A nanobody against bacterial serine acetyltransferase

A surface that mixes oily and charged side chains poses an awkward problem: a binder must cover the oily parts without stripping water from charges it cannot pair. The site here, on a bacterial serine acetyltransferase, is such a surface, with leucines and aromatic rings set among lysines and arginines, mostly on helices. Every structure and every statement about binding below comes from computational prediction, not from measurement.

Target sequence: MMAWIQGYDHLKYWRRRASVVDRDSAASLLRKLWYLYYIKKVDARHGCSFGTNLNGGASFDSPPLLPHGPAGIFVGHNVKIGRGVTIFQQVTISHGGGI

Starting nanobody: QVQLQESGGGLVQAGGSLRLSCAASGRTFIDHPPGWFRQAPGKEREFVATILSIDDDTYYTDSVKGRFTISRDNAKNTVYLQMNSLKPDDTAVYYCAAFDDDNYDYIYHYDYSYWGQGTQVTVSS

Predicted complex (target, then binder):
């Protein structure tokens, strides 16, 4: 409800992000670029970043739980995040970190 | 409604350069990320380059990286493709395209909704 009202769809975001970052994904380059455009639009709208690169970036073993949405969360592009992690608002996770 | 017009195609020797232009009417390329595609005889249309309007990041198919540069001029509502070090394999009809953001979530194949008529590029050996 709150994510939809604010234009953040958690399941769509993380499904599309998974396709963008996975070098071995079956998705075409064009599909990855459209998903990346979607990711960039959502990140700009909500003031966040989960370190998404085409065929790279921050590694998440599973989509994190975001109880207060994505706003103000910034994850470095070299970061590795384990399964089942919860990230609250206004959190910065920088280079070389792992949780 | 967006209308796209390519120009700048022609015949060029291998190793030469061409600059393609695509002028848009109607809406600006800020709202509709532009791209260049090409189609050689007997082949499917393939993606060449795009510039994402939010941050101006550019993306290219592997075969043109380092040789082609996409850019845009928002004041002129125009996108460009600078093609250097041209090879005979670059011979194709080049199309300018723009994505219709209004239909983004309803399209299973994430294709561009607006297309120009194409401009021929022929690279002789």
């Amino acid at each position: 409800m709150m994510a939809w009202i604010q234009g953040y769809d958690h399941l769509k975001y993380w499904r599309r992000r998974a396709s963008v970052v996975d070098r071995d994904s079956a998705a075409s380059l064009l599909r990855k670029l459209w998903y990346l455009y979607y990711i960039k639009k959502v990140d700009a709208r909500h003031g966040c970043s989960f370190g998404t690169n085409l065929n790279g970036g921050a590694s998440f073993d599973s989509p994190p739980l975001l109880p207060h949405g994505p706003a103000g969360i910034f994850v470095g592009h070299n970061v590795k995040i384990g399964r089942g992690v919860t990230i609250f608002q206004q959190v910065t996770i920088s280079h070389g970190g792992g949780i | 409604q967006v209308q796209l017009q390519e120009s700048g195609g022609g015949l060029v020797q291998a190793g030469g350069s061409l600059r393609l232009s695509c002028a848009a009417s109607g809406r600006t390329f800020i709202d509709h990320p532009p791209g260049w595609f090409r189609q050689a005889p007997g082949k499917e249309r393939e993606f060449v380059a795009t510039i994402l309007s939010i941050d101006d990041d550019t993306y290219y198919t592997d075969s043109v990286k380092g040789r082609f540069t996409i850019s845009r001029d928002n004041a002129k509502n125009t996108v460009y493709l600078q093609m250097n070090s041209l090879k005979p394999d670059d011979t194709a009809v080049y199309y300018c395209a723009a994505f219709d953001d209004d239909n983004y979530d309803y399209i299973y194949h994430y294709d561009y909704s607006y297309w120009g008529q194409g401009t021929q590029v022929t690279v002789s050996s």

Residues are numbered sequentially along each chain, not by an antibody scheme. Each round alters the parent sequence, meaning the best nanobody so far, and is judged against it.

At the start, the binder's framework residues Phe37 and Phe47 rest on the target's leucines. Its CDR2 loop meets the target around Tyr37 and Lys40, while CDR3 reaches Trp34, Lys41, Lys12 and Arg16.

Round 1 makes the change Y112W in CDR3, where the tyrosine only grazes target Leu30. Predicted binding is weaker. The variant cannot be placed reliably, so its contacts are unknown; perhaps the larger indole ring has too little room.

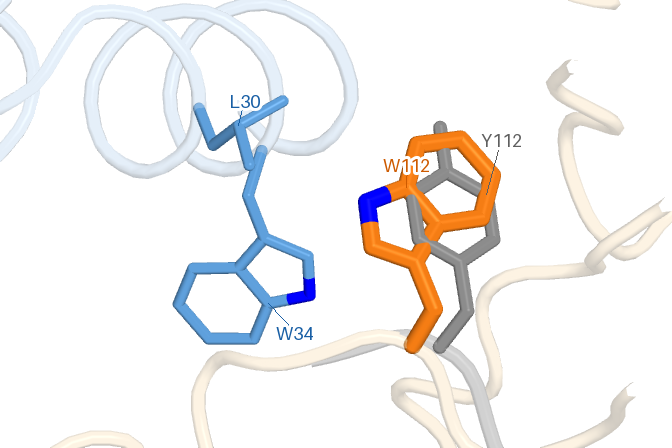
Y112W near target Leu30 and Trp34, with the old side chain gray, the new one orange and target residues blue. Each close-up shows one of several predicted models, with close polar atoms joined by dashes; the discussion ignores those that don't recur across predictions.

Round 2 tries Y110L, replacing a CDR3 tyrosine that lies against target Arg31. Predicted affinity is about the same. The leucine leans on target Trp34 instead, and binder Phe99 picks up target Tyr37, which looks like an even trade.

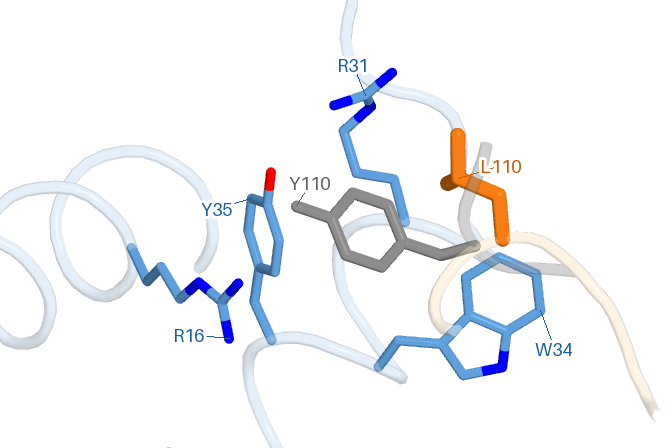
Y110L with target Arg16, Arg31, Trp34 and Tyr35.

In round 3, I54V shortens a CDR2 isoleucine touching target Tyr37, Lys40 and Lys41. The modelled interaction holds steady. Valine reaches the same residues, so the extra carbon appears dispensable.

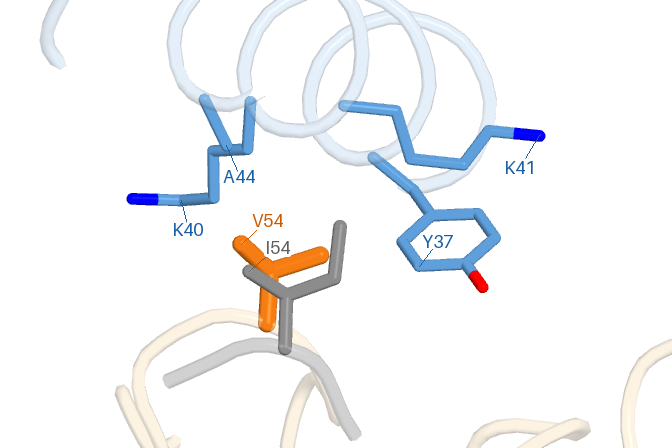
I54V with target Tyr37, Lys40, Lys41 and Ala44.

Round 4 brings Y110F, removing the hydroxyl from the ring beside target Arg31. Predicted binding is essentially unchanged. Phenylalanine keeps that contact, suggesting that the hydroxyl contributes little.

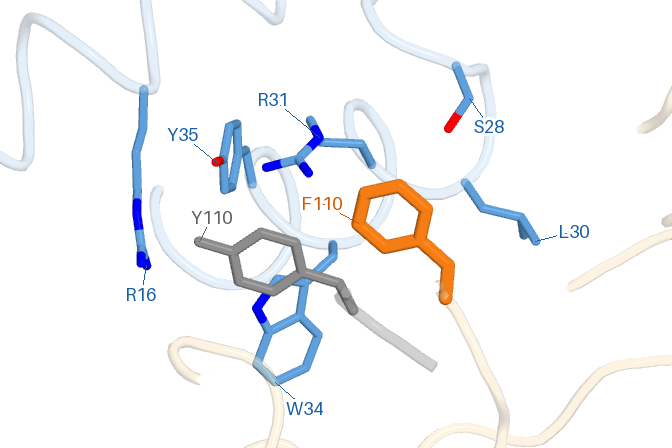
Y110F with target residues including Arg31 and Trp34.

Round 5 makes Y59M in CDR2, where the tyrosine nestles against target Leu33, Leu36 and Leu54. The modelled interaction gets weaker, and no dependable binding arrangement emerges. Methionine is hydrophobic too, but its flexible chain probably covers these leucines less well than a flat, rigid ring.

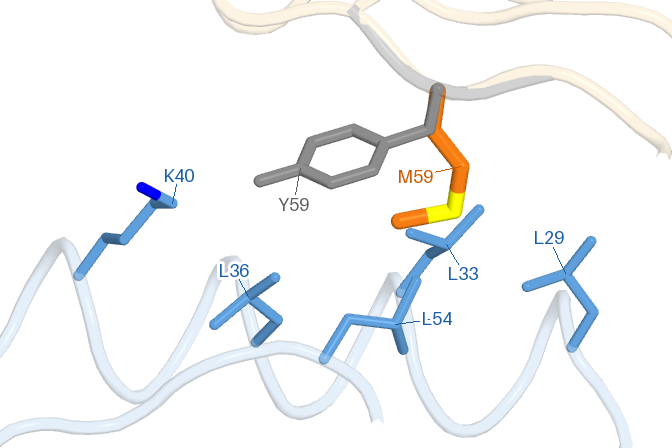
Y59M, laid onto the earlier design's pose, with target residues including Leu33, Leu36 and Leu54.

In round 6, Y59G removes that same side chain from the target's leucines altogether. Predicted affinity is lower. Again the binder's placement is uncertain. Glycine would leave the leucines uncovered and may also loosen the binder's backbone.

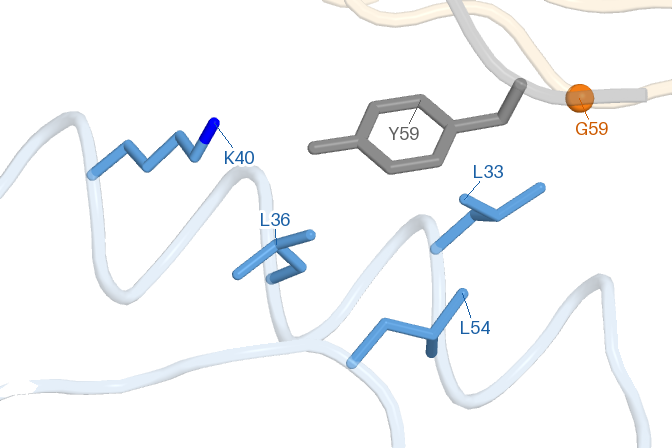
Y59G with target Leu33, Leu36, Lys40 and Leu54.

Round 7 tests T50V, at a CDR2 threonine that brushes target Leu33. Predicted binding stays level. Valine, similar in shape but nonpolar, makes the same light contact. Binder Asp101 gains packing and a hydrogen bond with target Tyr37, without evident benefit.

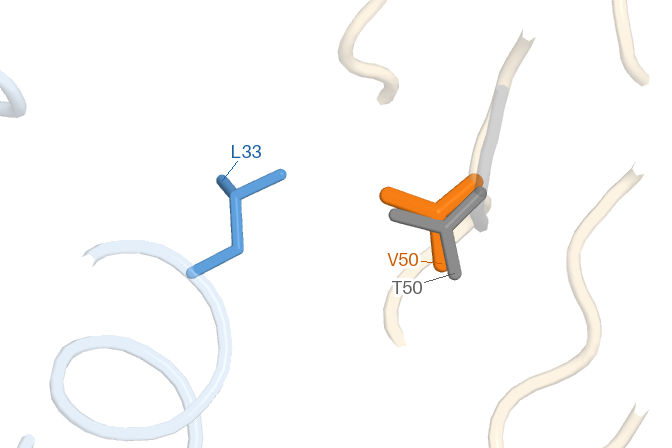
T50V with target Leu33.

Round 8 combines D105W and Y112W in CDR3. The aspartate forms a salt bridge with target Lys12, and the tyrosine skims target Leu30. Predicted binding is weaker, with no trustworthy model of the complex. Losing a charge pair could hurt, but Y112W is unfavorable by itself, so the effect of D105W cannot be separated.

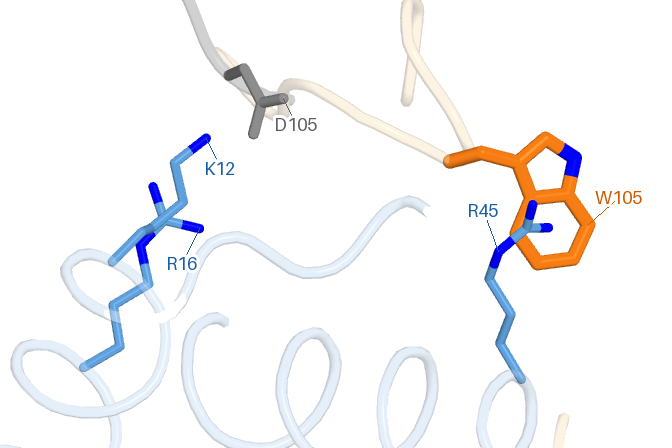
D105W, laid onto the earlier design's pose, with target Lys12, Arg16 and Arg45.

In round 9, D101E lengthens the CDR3 acid paired with target Lys41. Predicted affinity hardly moves. The salt bridge survives, presumably because the flexible lysine accommodates either length. Elsewhere, binder Tyr112 settles against target Leu30, while binder Ile54 loses target Lys40.

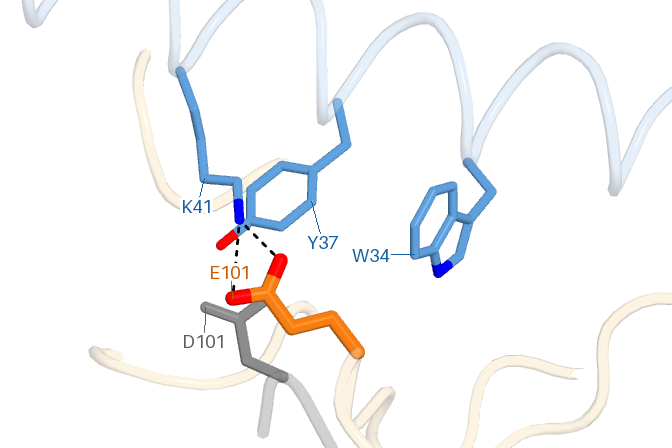
D101E with target Trp34, Tyr37 and Lys41.

Round 10 applies L52F to a CDR2 leucine resting on target Tyr37 and Lys40. The modelled interaction gets much stronger, and this variant becomes the parent sequence. Phenylalanine retains those contacts and extends to target Leu33 and Leu36. Binder Phe99 and Asp101 also close in on target Tyr37, the aspartate with a hydrogen bond. Similar gains at Tyr37 made no difference in rounds 2 and 7, so the likelier cause is the ring itself, filling hydrophobic space that leucine leaves open.

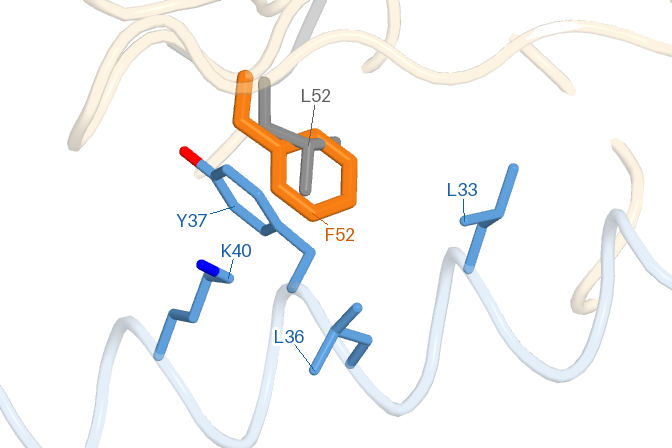
L52F with target Leu33, Leu36, Tyr37 and Lys40.

Round 11 repeats Y110L, now alongside Phe52, with the tyrosine still against target Arg31. Predicted binding is about the same. Leucine touches target Leu30 and Trp34, and binder Ile107 gains contact with target Trp34 and a backbone hydrogen bond to Arg16. Additional contacts in a model evidently need not raise predicted affinity.

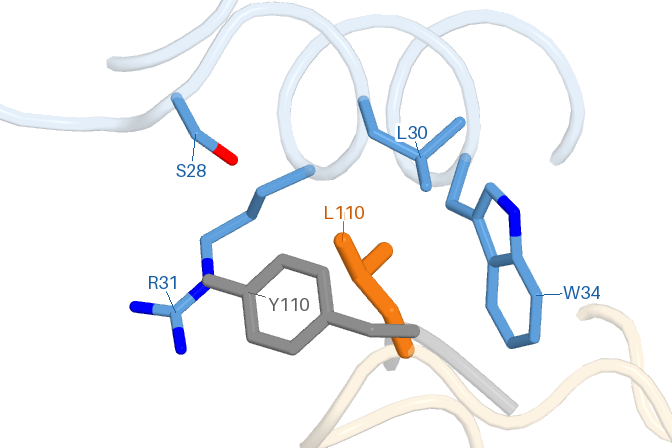
Y110L with target Ser28, Leu30, Arg31 and Trp34.

Round 12 pairs D57F with Y108F. Asp57, in CDR2, forms a salt bridge with target Lys40, while Tyr108, in CDR3, has no consistent target contact. Predicted affinity is far lower. Phe57 lies against target Leu33, Leu36 and Lys40, Phe108 stays out of contact, and the binder shifts. Its Tyr59 trades target Leu36 for Leu29, and its hydrogen bonds from Asp101 to target Tyr37 and from Asp105 to target Arg16 disappear. Plausibly the new ring at 57 both removes a charge partner and crowds a patch already occupied, though neither change is tested alone.

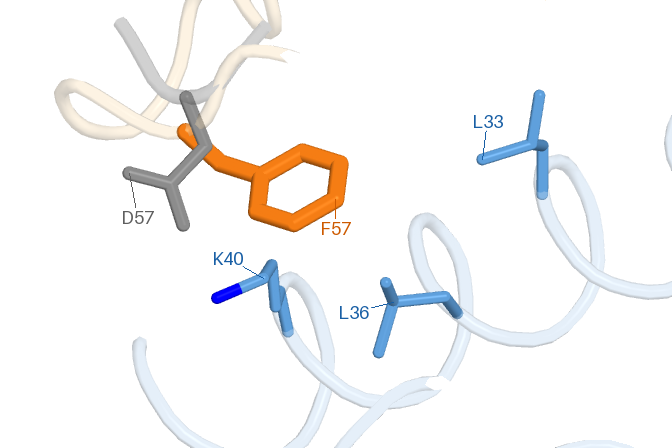
D57F with target Leu33, Leu36 and Lys40.

Round 13 changes neighbors in CDR3, Y106S and I107D. The tyrosine makes only glancing contact with target Arg16 and Trp34, and the isoleucine has no lasting partner. Predicted binding is stronger, and both changes join Phe52 in the parent sequence. Ser106 makes a backbone hydrogen bond to target Arg16, and Asp107 forms a salt bridge with target Lys12. Binder Asp105 switches its backbone hydrogen bond from Arg16 to Lys12. Small polar and acidic residues seem to suit this positive region better than underused hydrophobic ones, but the credit belongs to the pair.

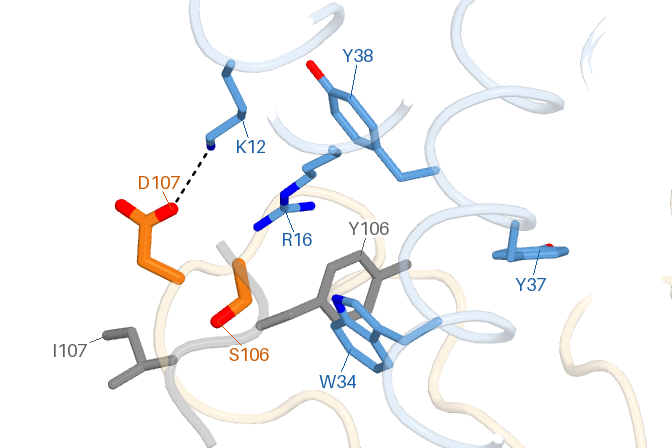
Y106S and I107D with target Lys12, Arg16, Trp34, Tyr37 and Tyr38.

In round 14, Y59F takes the hydroxyl off the ring that covers target Leu33, Leu36 and Leu54. The modelled interaction is little altered, and the same leucines stay in contact. Taken with the methionine and glycine results, this points to the aromatic ring as the feature that matters.

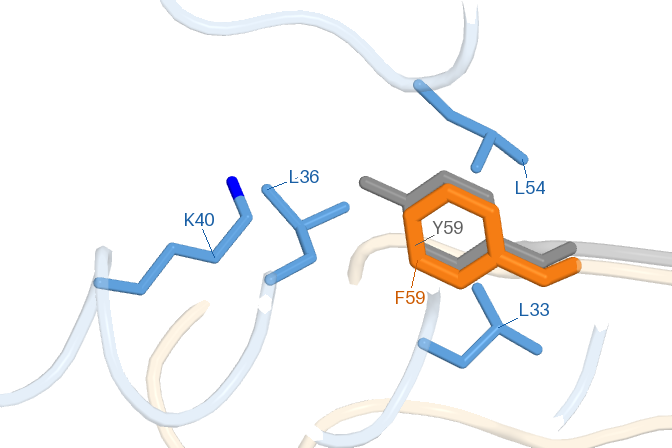
Y59F with target Leu33, Leu36, Lys40 and Leu54.

Round 15 introduces N103Y at a CDR3 asparagine with no regular target contact. Predicted affinity is lower. The tyrosine hydrogen-bonds to the backbone of target Gly7 and meets target Tyr38, but binder Asp101 and Tyr104 both lose their hold on target Tyr37. Accommodating the ring may pull the loop away from more useful contacts.

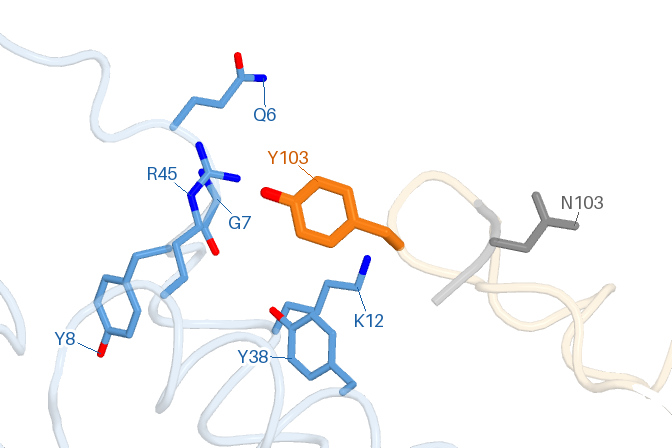
N103Y, with the old binder laid onto the new pose, near target residues including Gly7 and Tyr38.

Round 16 makes T50G, deleting the side chain that lightly touches target Leu33. The modelled interaction gets weaker. That contact fades, and binder Asp105 loses its salt bridge with target Lys12. Since valine is tolerated here, a small branched side chain may support the binder's own structure; the contacts alone do not explain the effect at Lys12.

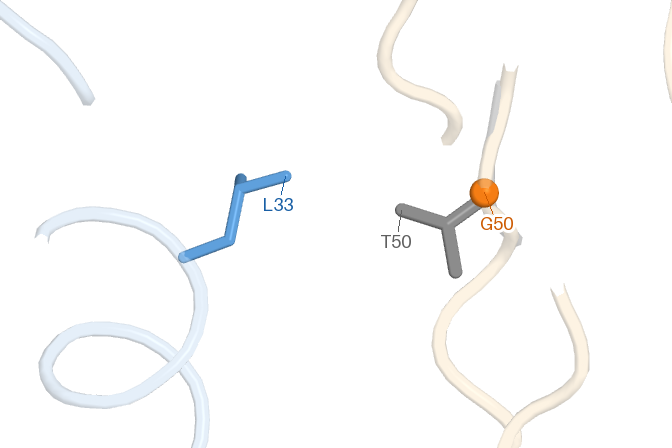
T50G with target Leu33.

Round 17 combines P33L and Y104V. The CDR1 proline sits against target Tyr37, and the CDR3 tyrosine now contacts target Tyr37, Tyr38 and Lys41. Predicted binding shows no clear change. The new leucine keeps the proline's contact, while Val104 touches target Trp34, Tyr37 and Tyr38 and makes a backbone hydrogen bond to Arg16. Binder Tyr59 and Asp101 gain hydrogen bonds to target Lys40 and Lys41 respectively, and binder Tyr112 meets target Leu30. However, the salt bridges of binder Asp101 and Asp107 break, so gains and losses may cancel.

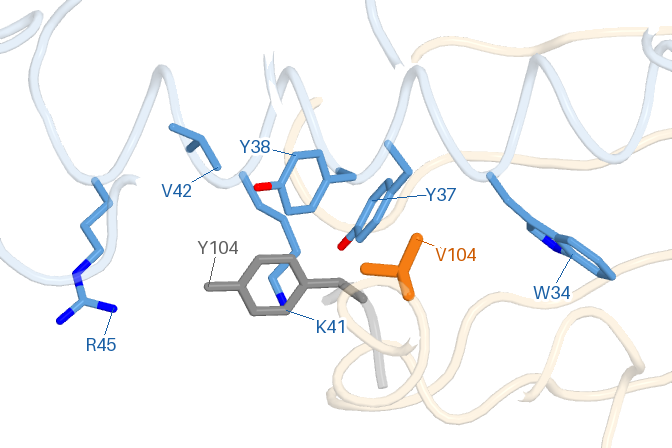
Y104V with target residues including Trp34, Tyr37, Tyr38 and Lys41.

Round 18 revisits I54V, with the isoleucine now against target Lys40 and Lys41. Predicted affinity remains much as it was. Valine keeps these contacts and adds target Tyr37, again suggesting that either branched side chain serves. The parent sequence is retained.

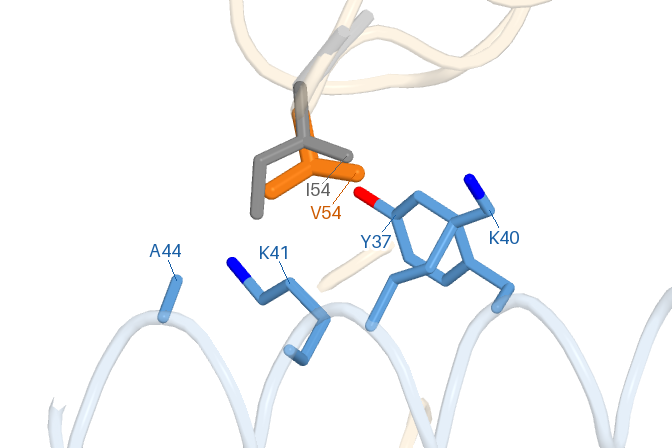
I54V with target Tyr37, Lys40, Lys41 and Ala44.

The best design overall is the one from round 13, carrying L52F, Y106S and I107D. Its predicted binding is much stronger than that of the starting nanobody, although confidence in the modelled interface is only moderate.

Final nanobody: QVQLQESGGGLVQAGGSLRLSCAASGRTFIDHPPGWFRQAPGKEREFVATIFSIDDDTYYTDSVKGRFTISRDNAKNTVYLQMNSLKPDDTAVYYCAAFDDDNYDSDYHYDYSYWGQGTQVTVSS

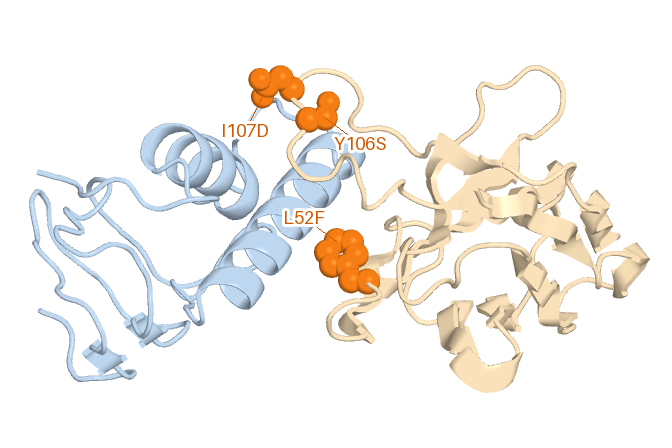
The final complex, with the target pale blue, the binder pale orange and side chains that differ from the start as orange spheres.

For this target, the predictions favor aromatic cover over the leucines and acidic partners for the surrounding lysines. On the binder, that means phenylalanine at 52 against target Leu33, Leu36 and Tyr37, and tyrosine or phenylalanine at 59 over Leu33, Leu36 and Leu54. Binder Phe37 and Phe47 extend the cover toward target Leu29 and Leu30, and binder Phe99 meets target Trp34, though none of these is varied.

Around that core, the favored design sets binder Asp55 and Asp57 against target Lys40, an acid of either length at 101 against Lys41, and Asp105 and Asp107 against Lys12, with Ser106 beside Arg16. Threonine or valine suits binder position 50, isoleucine or valine suits 54, and 110 accepts tyrosine, phenylalanine or leucine.

The predictions argue against removing the ring at binder position 59, glycine at 50, tyrosine at 103 and tryptophan at 112. Less certainly, because those changes never appear alone, they also discourage replacing the lysine-paired aspartates at 57 and 105 with bulky aromatic residues.